# Tuning a minibinder against a bacterial OB-fold protein

The target was an OB-fold domain-containing protein from Moraxellaceae bacteria.

Target sequence: MKSFATLVLASGLSIAGFSYAQPVNQSALAPTTIVSVKDALGYKDNTPVKLQGQVVKSLGDEKYQFRDRTGYITVDIDDELWQGRPVSPTTQLTLIGEVDIDYKPTKRVEIDVDQIQF

Starting binder sequence: SDFKIEMKAFNKNFAKKFPSKHRKKIFIIFKLVYKIAKRIYKKLKFIIYYLGEKLGLSPKITEKIIKKVEDIVFKIAKKLFKKLVKKKLKNN

Computed backbone of the complex, before any changes:
Amino acid sequence: MKSFATLVLASGLSIAGFSYAQPVNQSALAPTTIVSVKDALGYKDNTPVKLQGQVVKSLGDEKYQFRDRTGYITVDIDDELWQGRPVSPTTQLTLIGEVDIDYKPTKRVEIDVDQIQF
Amino acid sequence: SDFKIEMKAFNKNFAKKFPSKHRKKIFIIFKLVYKIAKRIYKKLKFIIYYLGEKLGLSPKITEKIIKKVEDIVFKIAKKLFKKLVKKKLKNN
Repeated sequence: MKSFATLVLASGLSIAGFSYAQPVNQSALAPTTIVSVKDALGYKDNTPVKLQGQVVKSLGDEKYQFRDRTGYITVDIDDELWQGRPVSPTTQLTLIGEVDIDYKPTKRVEIDVDQIQF
Repeated sequence: SDFKIEMKAFNKNFAKKFPSKHRKKIFIIFKLVYKIAKRIYKKLKFIIYYLGEKLGLSPKITEKIIKKVEDIVFKIAKKLFKKLVKKKLKNN
């Protein structure tokens, strides 16, 4: 069990690390089109998304309520991504990340944020 | 989930052991390990809930099994994360 899980994690890290180390076409690896919160709520797990709207309140544990014109969604934003900038609930932000669905015990759809564009 | 919270707390405490100039590299490695571990954990959790329902296990028993799996995945992810950070920073 330990050896198998170690090989899986190491293999995934090597592939992902290799992609980050090379110049790549951003349109091939990163989402370029802004999608609505409503549409993102219907996407498959791990789908890359780019959202534009406001972070309107903290929910604790690095989770926040994010909104646009179409609705609300929970986003997970690591403290490091804020870069120490104070941000008001009225500031328009662009979030780049992926859909994070947990099906059990109840279905929950969130966005795991990789980057903030201020 | 408790898994995400524990992984993030572990990363913050572990990163303090290194000079601040390496914090960005350590965070990148953490995110990669965390995303892979999260995917594995979510798949295992789904399978365990599915099988527990099929076998007629109580939700309490199913959740105990899931907690043990979570602890194992967390241990493995921490060990791998430590190895990768030490390897990356030791060679540079």

All structures and binding effects described here were computational predictions, not experimental measurements.

## Helix 1 and the acidic patch around target Asp78

The first variant combined I5M in helix 1 with A37E in helix 2 and was a better predicted binder. Ile5 had rested against target Asp61, whereas Met5 only grazed it, and position 37 had no steady partner before or after. The binder shifted, and its Leu32 left target Tyr20. These contacts did not explain the gain. Both changes were carried forward.

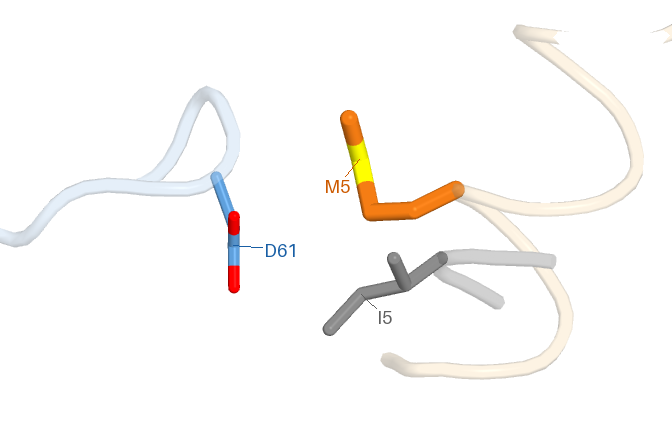
I5M beside target Asp61, with the old side chain in gray, the new one in orange and the target in blue. The close-ups each come from a single predicted structure, whose polar contacts are dashed; the discussion ignores those that don't recur across predictions.

K8H with R39Q was predicted to be strongly deleterious. Binder Lys8 had formed salt bridges with target Glu62, Asp78 and Glu80, while Arg39 on helix 2 only brushed target Asn46. The variant could not be placed reliably on the target. A mostly uncharged histidine would suit that acidic cluster poorly, although either change could have been responsible.

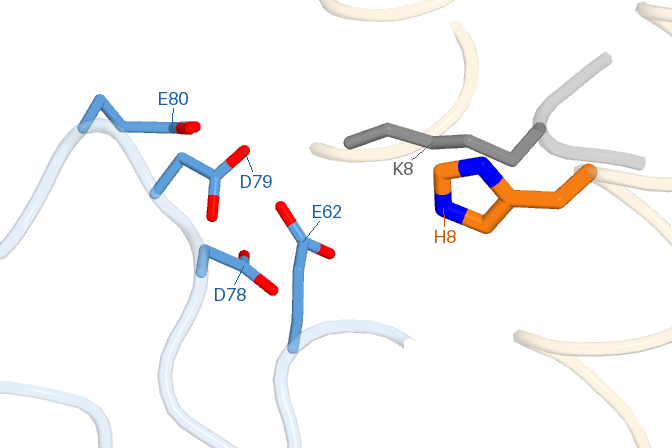
K8H near target Glu62, Asp78, Asp79 and Glu80.

Pairing R39Q with I76Q in helix 3 sent computed binding sharply down, and no dependable complex emerged. Binder Ile76 had no steady target contact, so the contacts offered little explanation. Removing a positive charge may have mattered, or a polar glutamine may have disturbed hydrophobic packing.

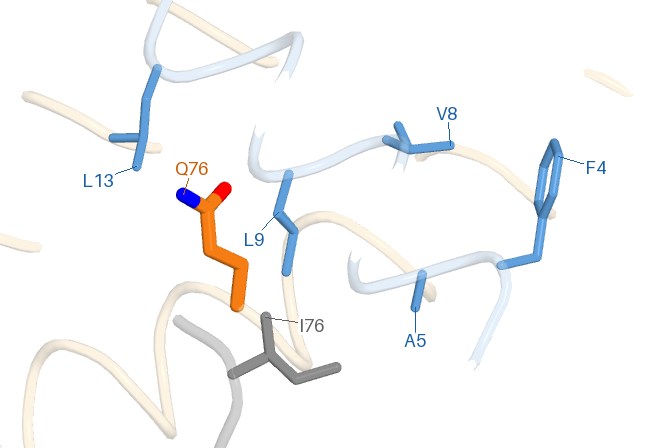
I76Q with target Phe4, Ala5, Val8, Leu9 and Leu13.

K31N, alone in helix 2, made a far poorer predicted binder. Lys31 had bridged target Asp78 and Asp112, but Asn31 scarcely reached Asp78. Binder Lys45 also lost its hydrogen bond to the backbone of target Lys104. This isolated change suggested that position 31 needed length and positive charge to span the acidic groups.

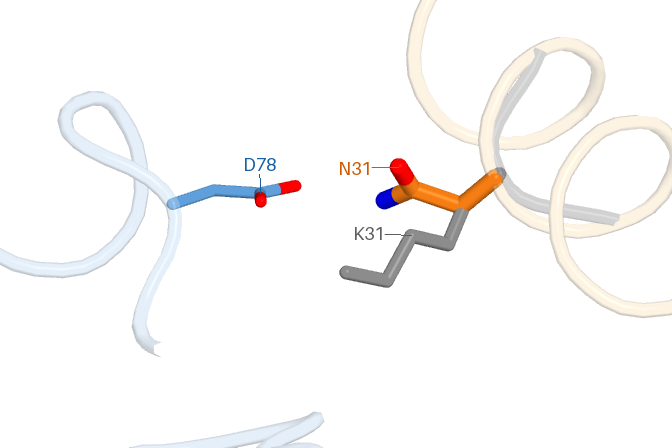
K31N beside target Asp78, with the old binder laid onto the new pose.

## Helix 2 along the target's strands and Lys104 loop

The variant carrying Y49L and E53D badly underperformed in silico and had no reliable binding arrangement. Binder Tyr49 had lain against target Lys104 and Pro105, while Glu53 paired with that same lysine. Losing the broad aromatic face, shortening the acidic side chain, or both may have loosened the hold on this loop.

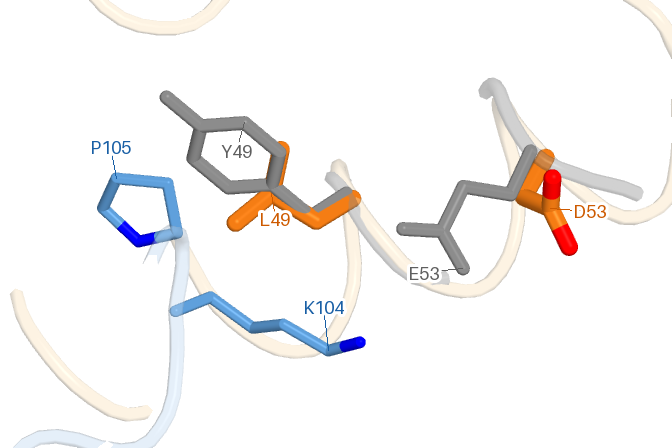
Y49L and E53D near target Lys104 and Pro105, with the variant laid onto the earlier design's pose.

With K45E and K79A, computed binding fell steeply. Binder Lys45 had engaged target Asp102 and the backbone of Lys104, whereas Lys79 in helix 3 had no regular partner. The new placement was too uncertain to interpret, but putting a negative charge next to an aspartate seemed the likelier cause.

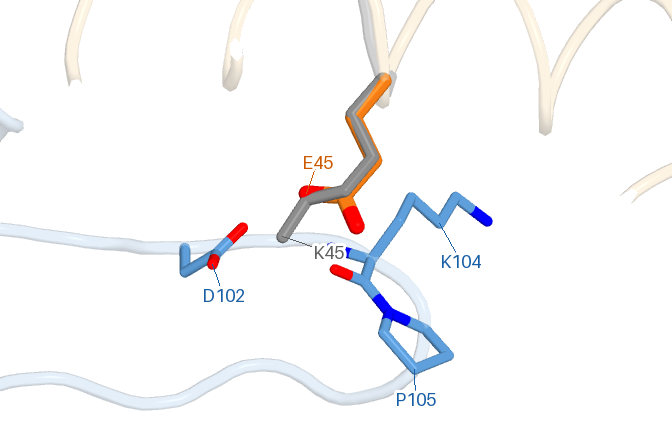
K45E near target Asp102, Lys104 and Pro105, with the variant laid onto the earlier design's pose.

F27H together with K35E was predicted to be highly deleterious, leaving no trustworthy model of the complex. Binder Phe27 had packed against target Asp78 and Glu80, and Lys35 had made salt bridges to target Glu98 and Asp114. Reversing that charge plausibly turned attraction into repulsion, though the more polar ring at position 27 may have contributed.

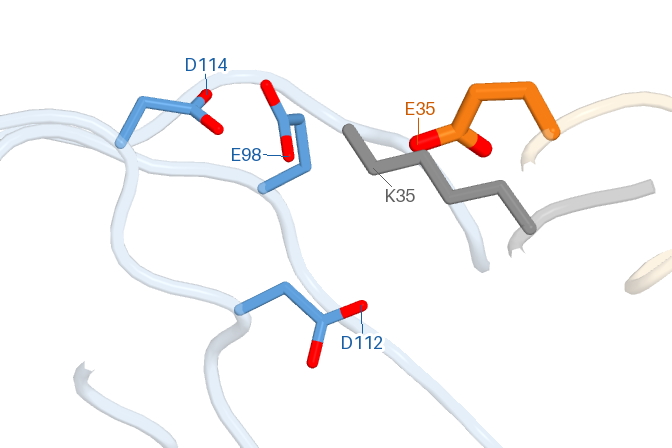
K35E with target Glu98, Asp112 and Asp114.

Y34W plus R39E gave a much poorer predicted binder whose position on the target was unresolved. Binder Tyr34 had lacked a steady contact, and Arg39 had only a glancing one with target Asn46. Added bulk or negative charge near an acidic surface could have been responsible. Every replacement of Arg39 fared badly, but none was tested alone.

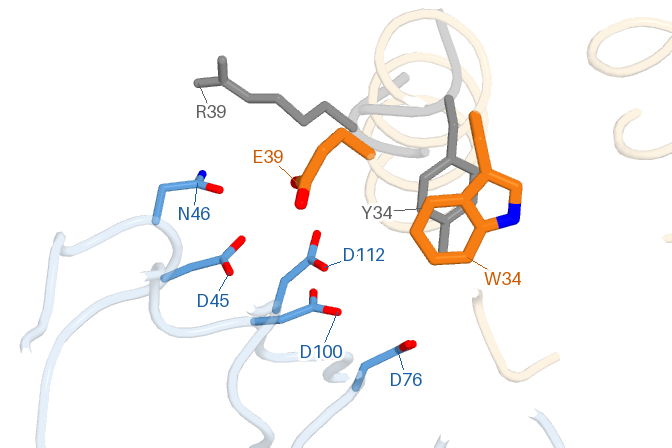
Y34W and R39E near target Asp45, Asn46, Asp76, Asp100 and Asp112, with the variant laid onto the earlier design's pose.

## Helix 3 and the target's N-terminal helix

I72F and K79Y were predicted to be neutral together. Unlike Ile72, binder Phe72 settled against target Phe4, while position 79 stayed unengaged. As the binder shifted, its Lys31 gained packing against target Asp78, but its Lys45 lost the backbone hydrogen bond to target Lys104. Gains and losses may have cancelled, and neither change was kept.

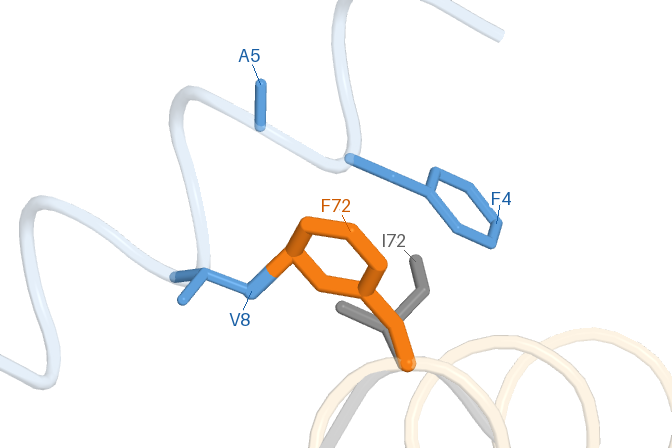
I72F beside target Phe4, Ala5 and Val8, with the old binder laid onto the new pose.

## The middle of helix 2 and target Asp100

Computed binding dropped sharply with K42H and E53Q. Binder Lys42 had formed salt bridges with target Asp45 and Asp100 and a hydrogen bond to the backbone of Ile101. His42 instead hydrogen-bonded to target Asp45 and leaned on Asn46, while binder Gln53 no longer held target Lys104. The binder moved, breaking links from its Lys4, Lys31 and Phe46 to target Asp78, Asp112 and Tyr103, respectively. Lost charge pairing was a plausible cause, but the two changes could not be separated.

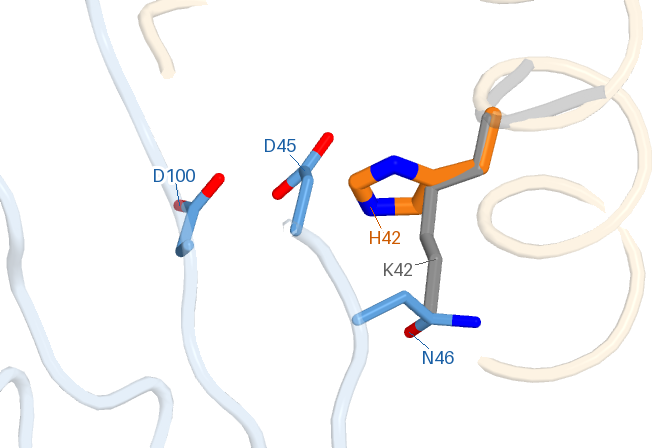
K42H near target Asp45, Asn46 and Asp100, with the old binder laid onto the new pose.

E37K with K38L roughly matched the best design so far in silico. Position 37 still had no steady partner, and binder Leu38 merely skimmed target Asp100 and Asp112, with which Lys38 had formed salt bridges. In the shifted complex, binder Lys4 traded target Glu62 and Asp78 for Asp100 and Glu110, also approaching the like-charged Lys63. That rearrangement, or the added positive charge at position 37, may have compensated. The pair was not retained.

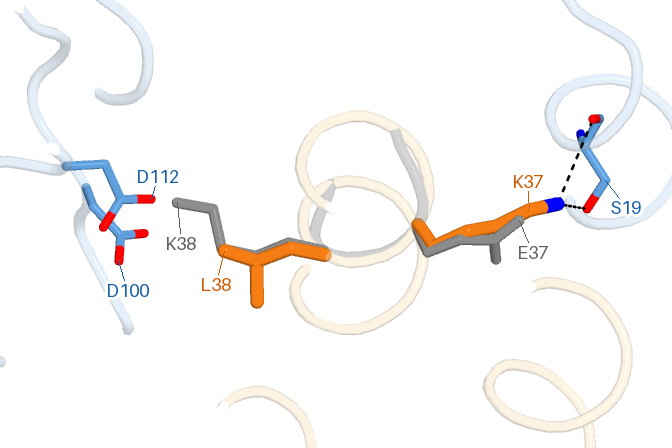
K38L and E37K near target Ser19, Asp100 and Asp112, with the old binder laid onto the new pose.

## Helix 1 beside target Glu80

N11F was predicted to be beneficial. Asn11 had made no steady contact, whereas Phe11 lightly touched target Glu80, and binder Lys38 gained packing against target Asp100. So light a touch hardly explained the result, though phenylalanine may also have suited the helix better than asparagine. This variant became the best design so far.

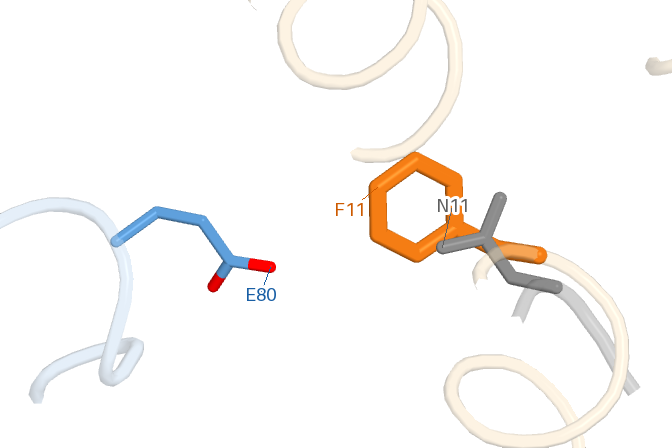
N11F beside target Glu80.

## Charged and hydrophobic positions on helix 2

K45V produced a poorer predicted binder. Valine made no lasting contact in place of the salt bridge from Lys45 to target Asp102. Binder Glu53 also parted from target Lys104, and a new bridge from binder Lys12 to target Asp79 apparently did not make up the loss. Like the variant containing K45E, this pointed to a preference for positive charge here.

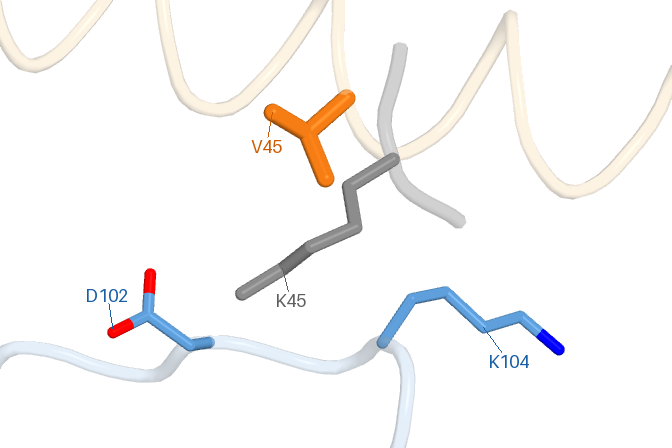
K45V near target Asp102 and Lys104.

The combination of K38D and F46I underperformed in silico. Binder Asp38 sat close to the like-charged target Asp100, where lysine had supplied attraction. Binder Ile46 kept the packing against target Tyr103 but not Lys104, and helix 1 exchanged salt-bridge partners as the binder shifted. Since leucine had been tolerated at position 38 alongside E37K, repulsion was a reasonable suspect.

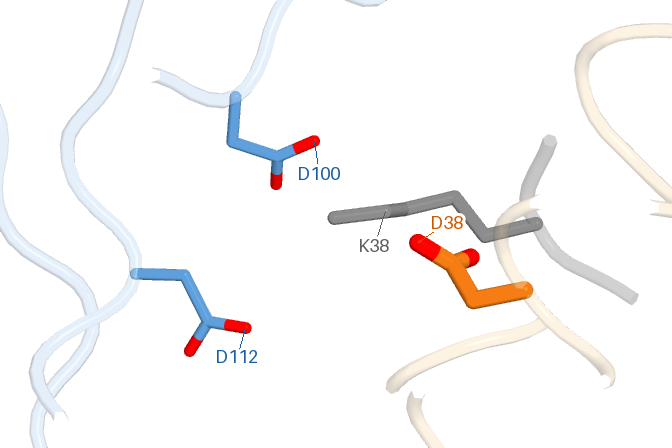
K38D with target Asp100 and Asp112.

F46N alone left computed binding about level and was not adopted. Binder Phe46 had rested on target Tyr103 and Lys104, which the asparagine only brushed. The ring therefore seemed dispensable, strengthening the suspicion that K38D had driven the preceding loss.

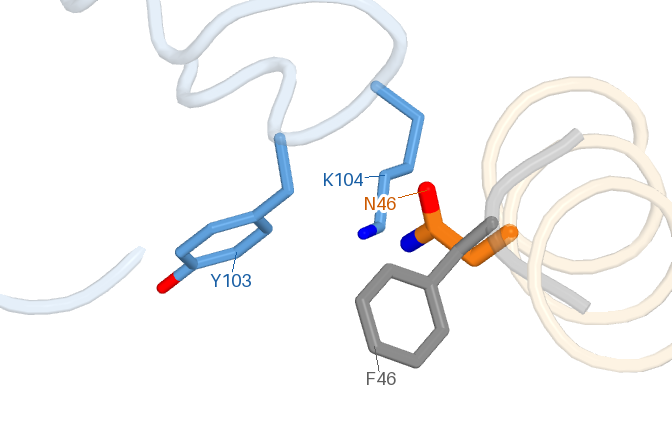
F46N beside target Tyr103 and Lys104.

I40M with K88T was predicted to be neutral. Binder Ile40 had touched target Val8, while Met40 found no steady partner, and position 88 in helix 3 had none in either form. That hydrophobic contact appeared to matter little, and the best design so far stayed unchanged.

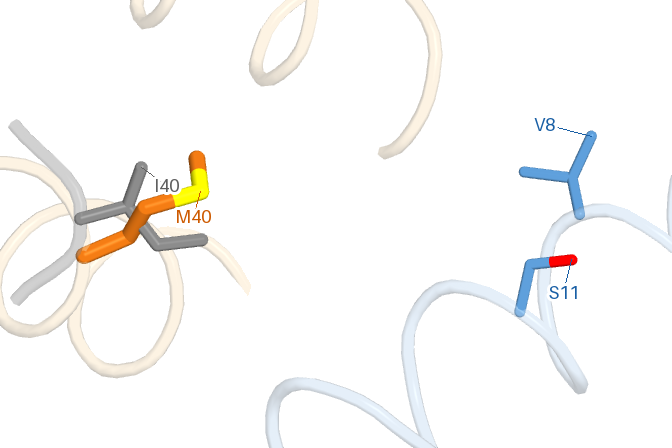
I40M near target Val8 and Ser11.

F14I in helix 1, combined with K31R, outperformed the best design so far in silico. Position 14 had no steady target contact before or after. Binder Arg31 preserved lysine's salt bridges to target Asp78 and Asp112 and its hydrogen bond to the Val113 backbone, and also reached Asp114. Elsewhere, binder Leu51 and Ile61 gained packing against target Phe4 and Met1, respectively. Arginine's broad guanidinium group plausibly suited the clustered carboxylates, although F14I may have shared the credit. Both changes were kept.

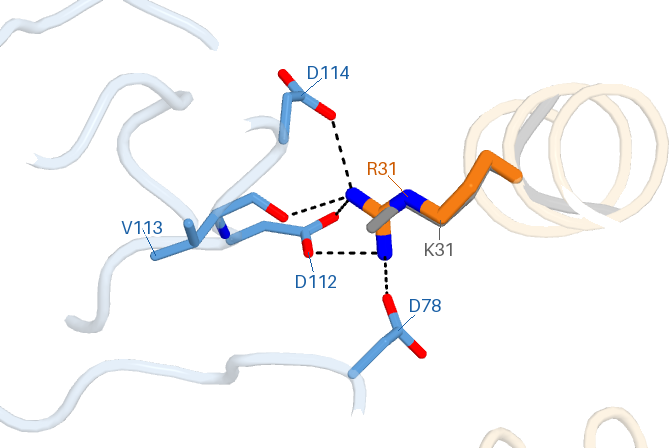
K31R with target Asp78, Asp112, Val113 and Asp114, with the old binder laid onto the new pose.

## The whole interface

The overall best design carried I5M, N11F, F14I, K31R and A37E, and was a far better predicted binder than the start.

Final binder sequence: SDFKMEMKAFFKNIAKKFPSKHRKKIFIIFRLVYKIEKRIYKKLKFIIYYLGEKLGLSPKITEKIIKKVEDIVFKIAKKLFKKLVKKKLKNN

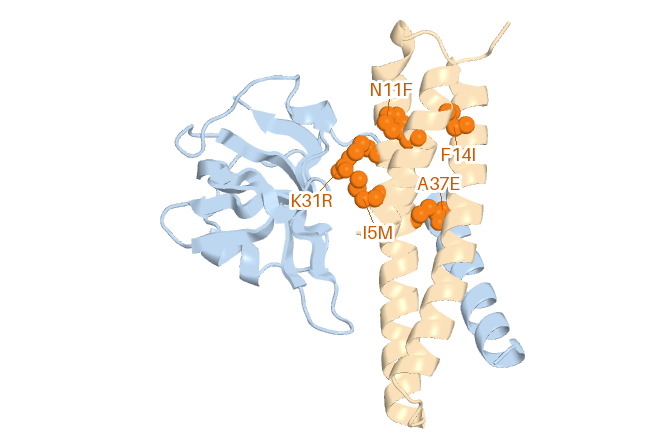
The final complex, with the target in pale blue, the binder in pale orange and side chains that differ from the start as orange spheres.

The predictions favored long, positively charged side chains facing the target's acidic surface. The clearest evidence came from binder position 31, with lysine or arginine toward target Asp78 and Asp112, and position 45, with lysine toward target Asp102. Paired changes gave less direct support for keeping binder Lys8, Lys35, Arg39 and Lys42. The same caution applied to the aromatic Phe27 against target Asp78 and Glu80, and to the aromatic Tyr49 and acidic Glu53 at the target's Lys104 loop.

Hydrophobic binder residues, including Leu44, Ile48, Leu51, Ile65 and Ile72, lined the target's N-terminal helix in the final model, although variants altering positions 40 and 72 brought no predicted gain. Position 46 tolerated losing its ring, and position 38 tolerated leucine when accompanied by E37K. Above all, the predictions favored avoiding short, uncharged side chains at positions 31 and 45 and, on the evidence of paired changes, acidic ones at 35, 38, 39 and 45.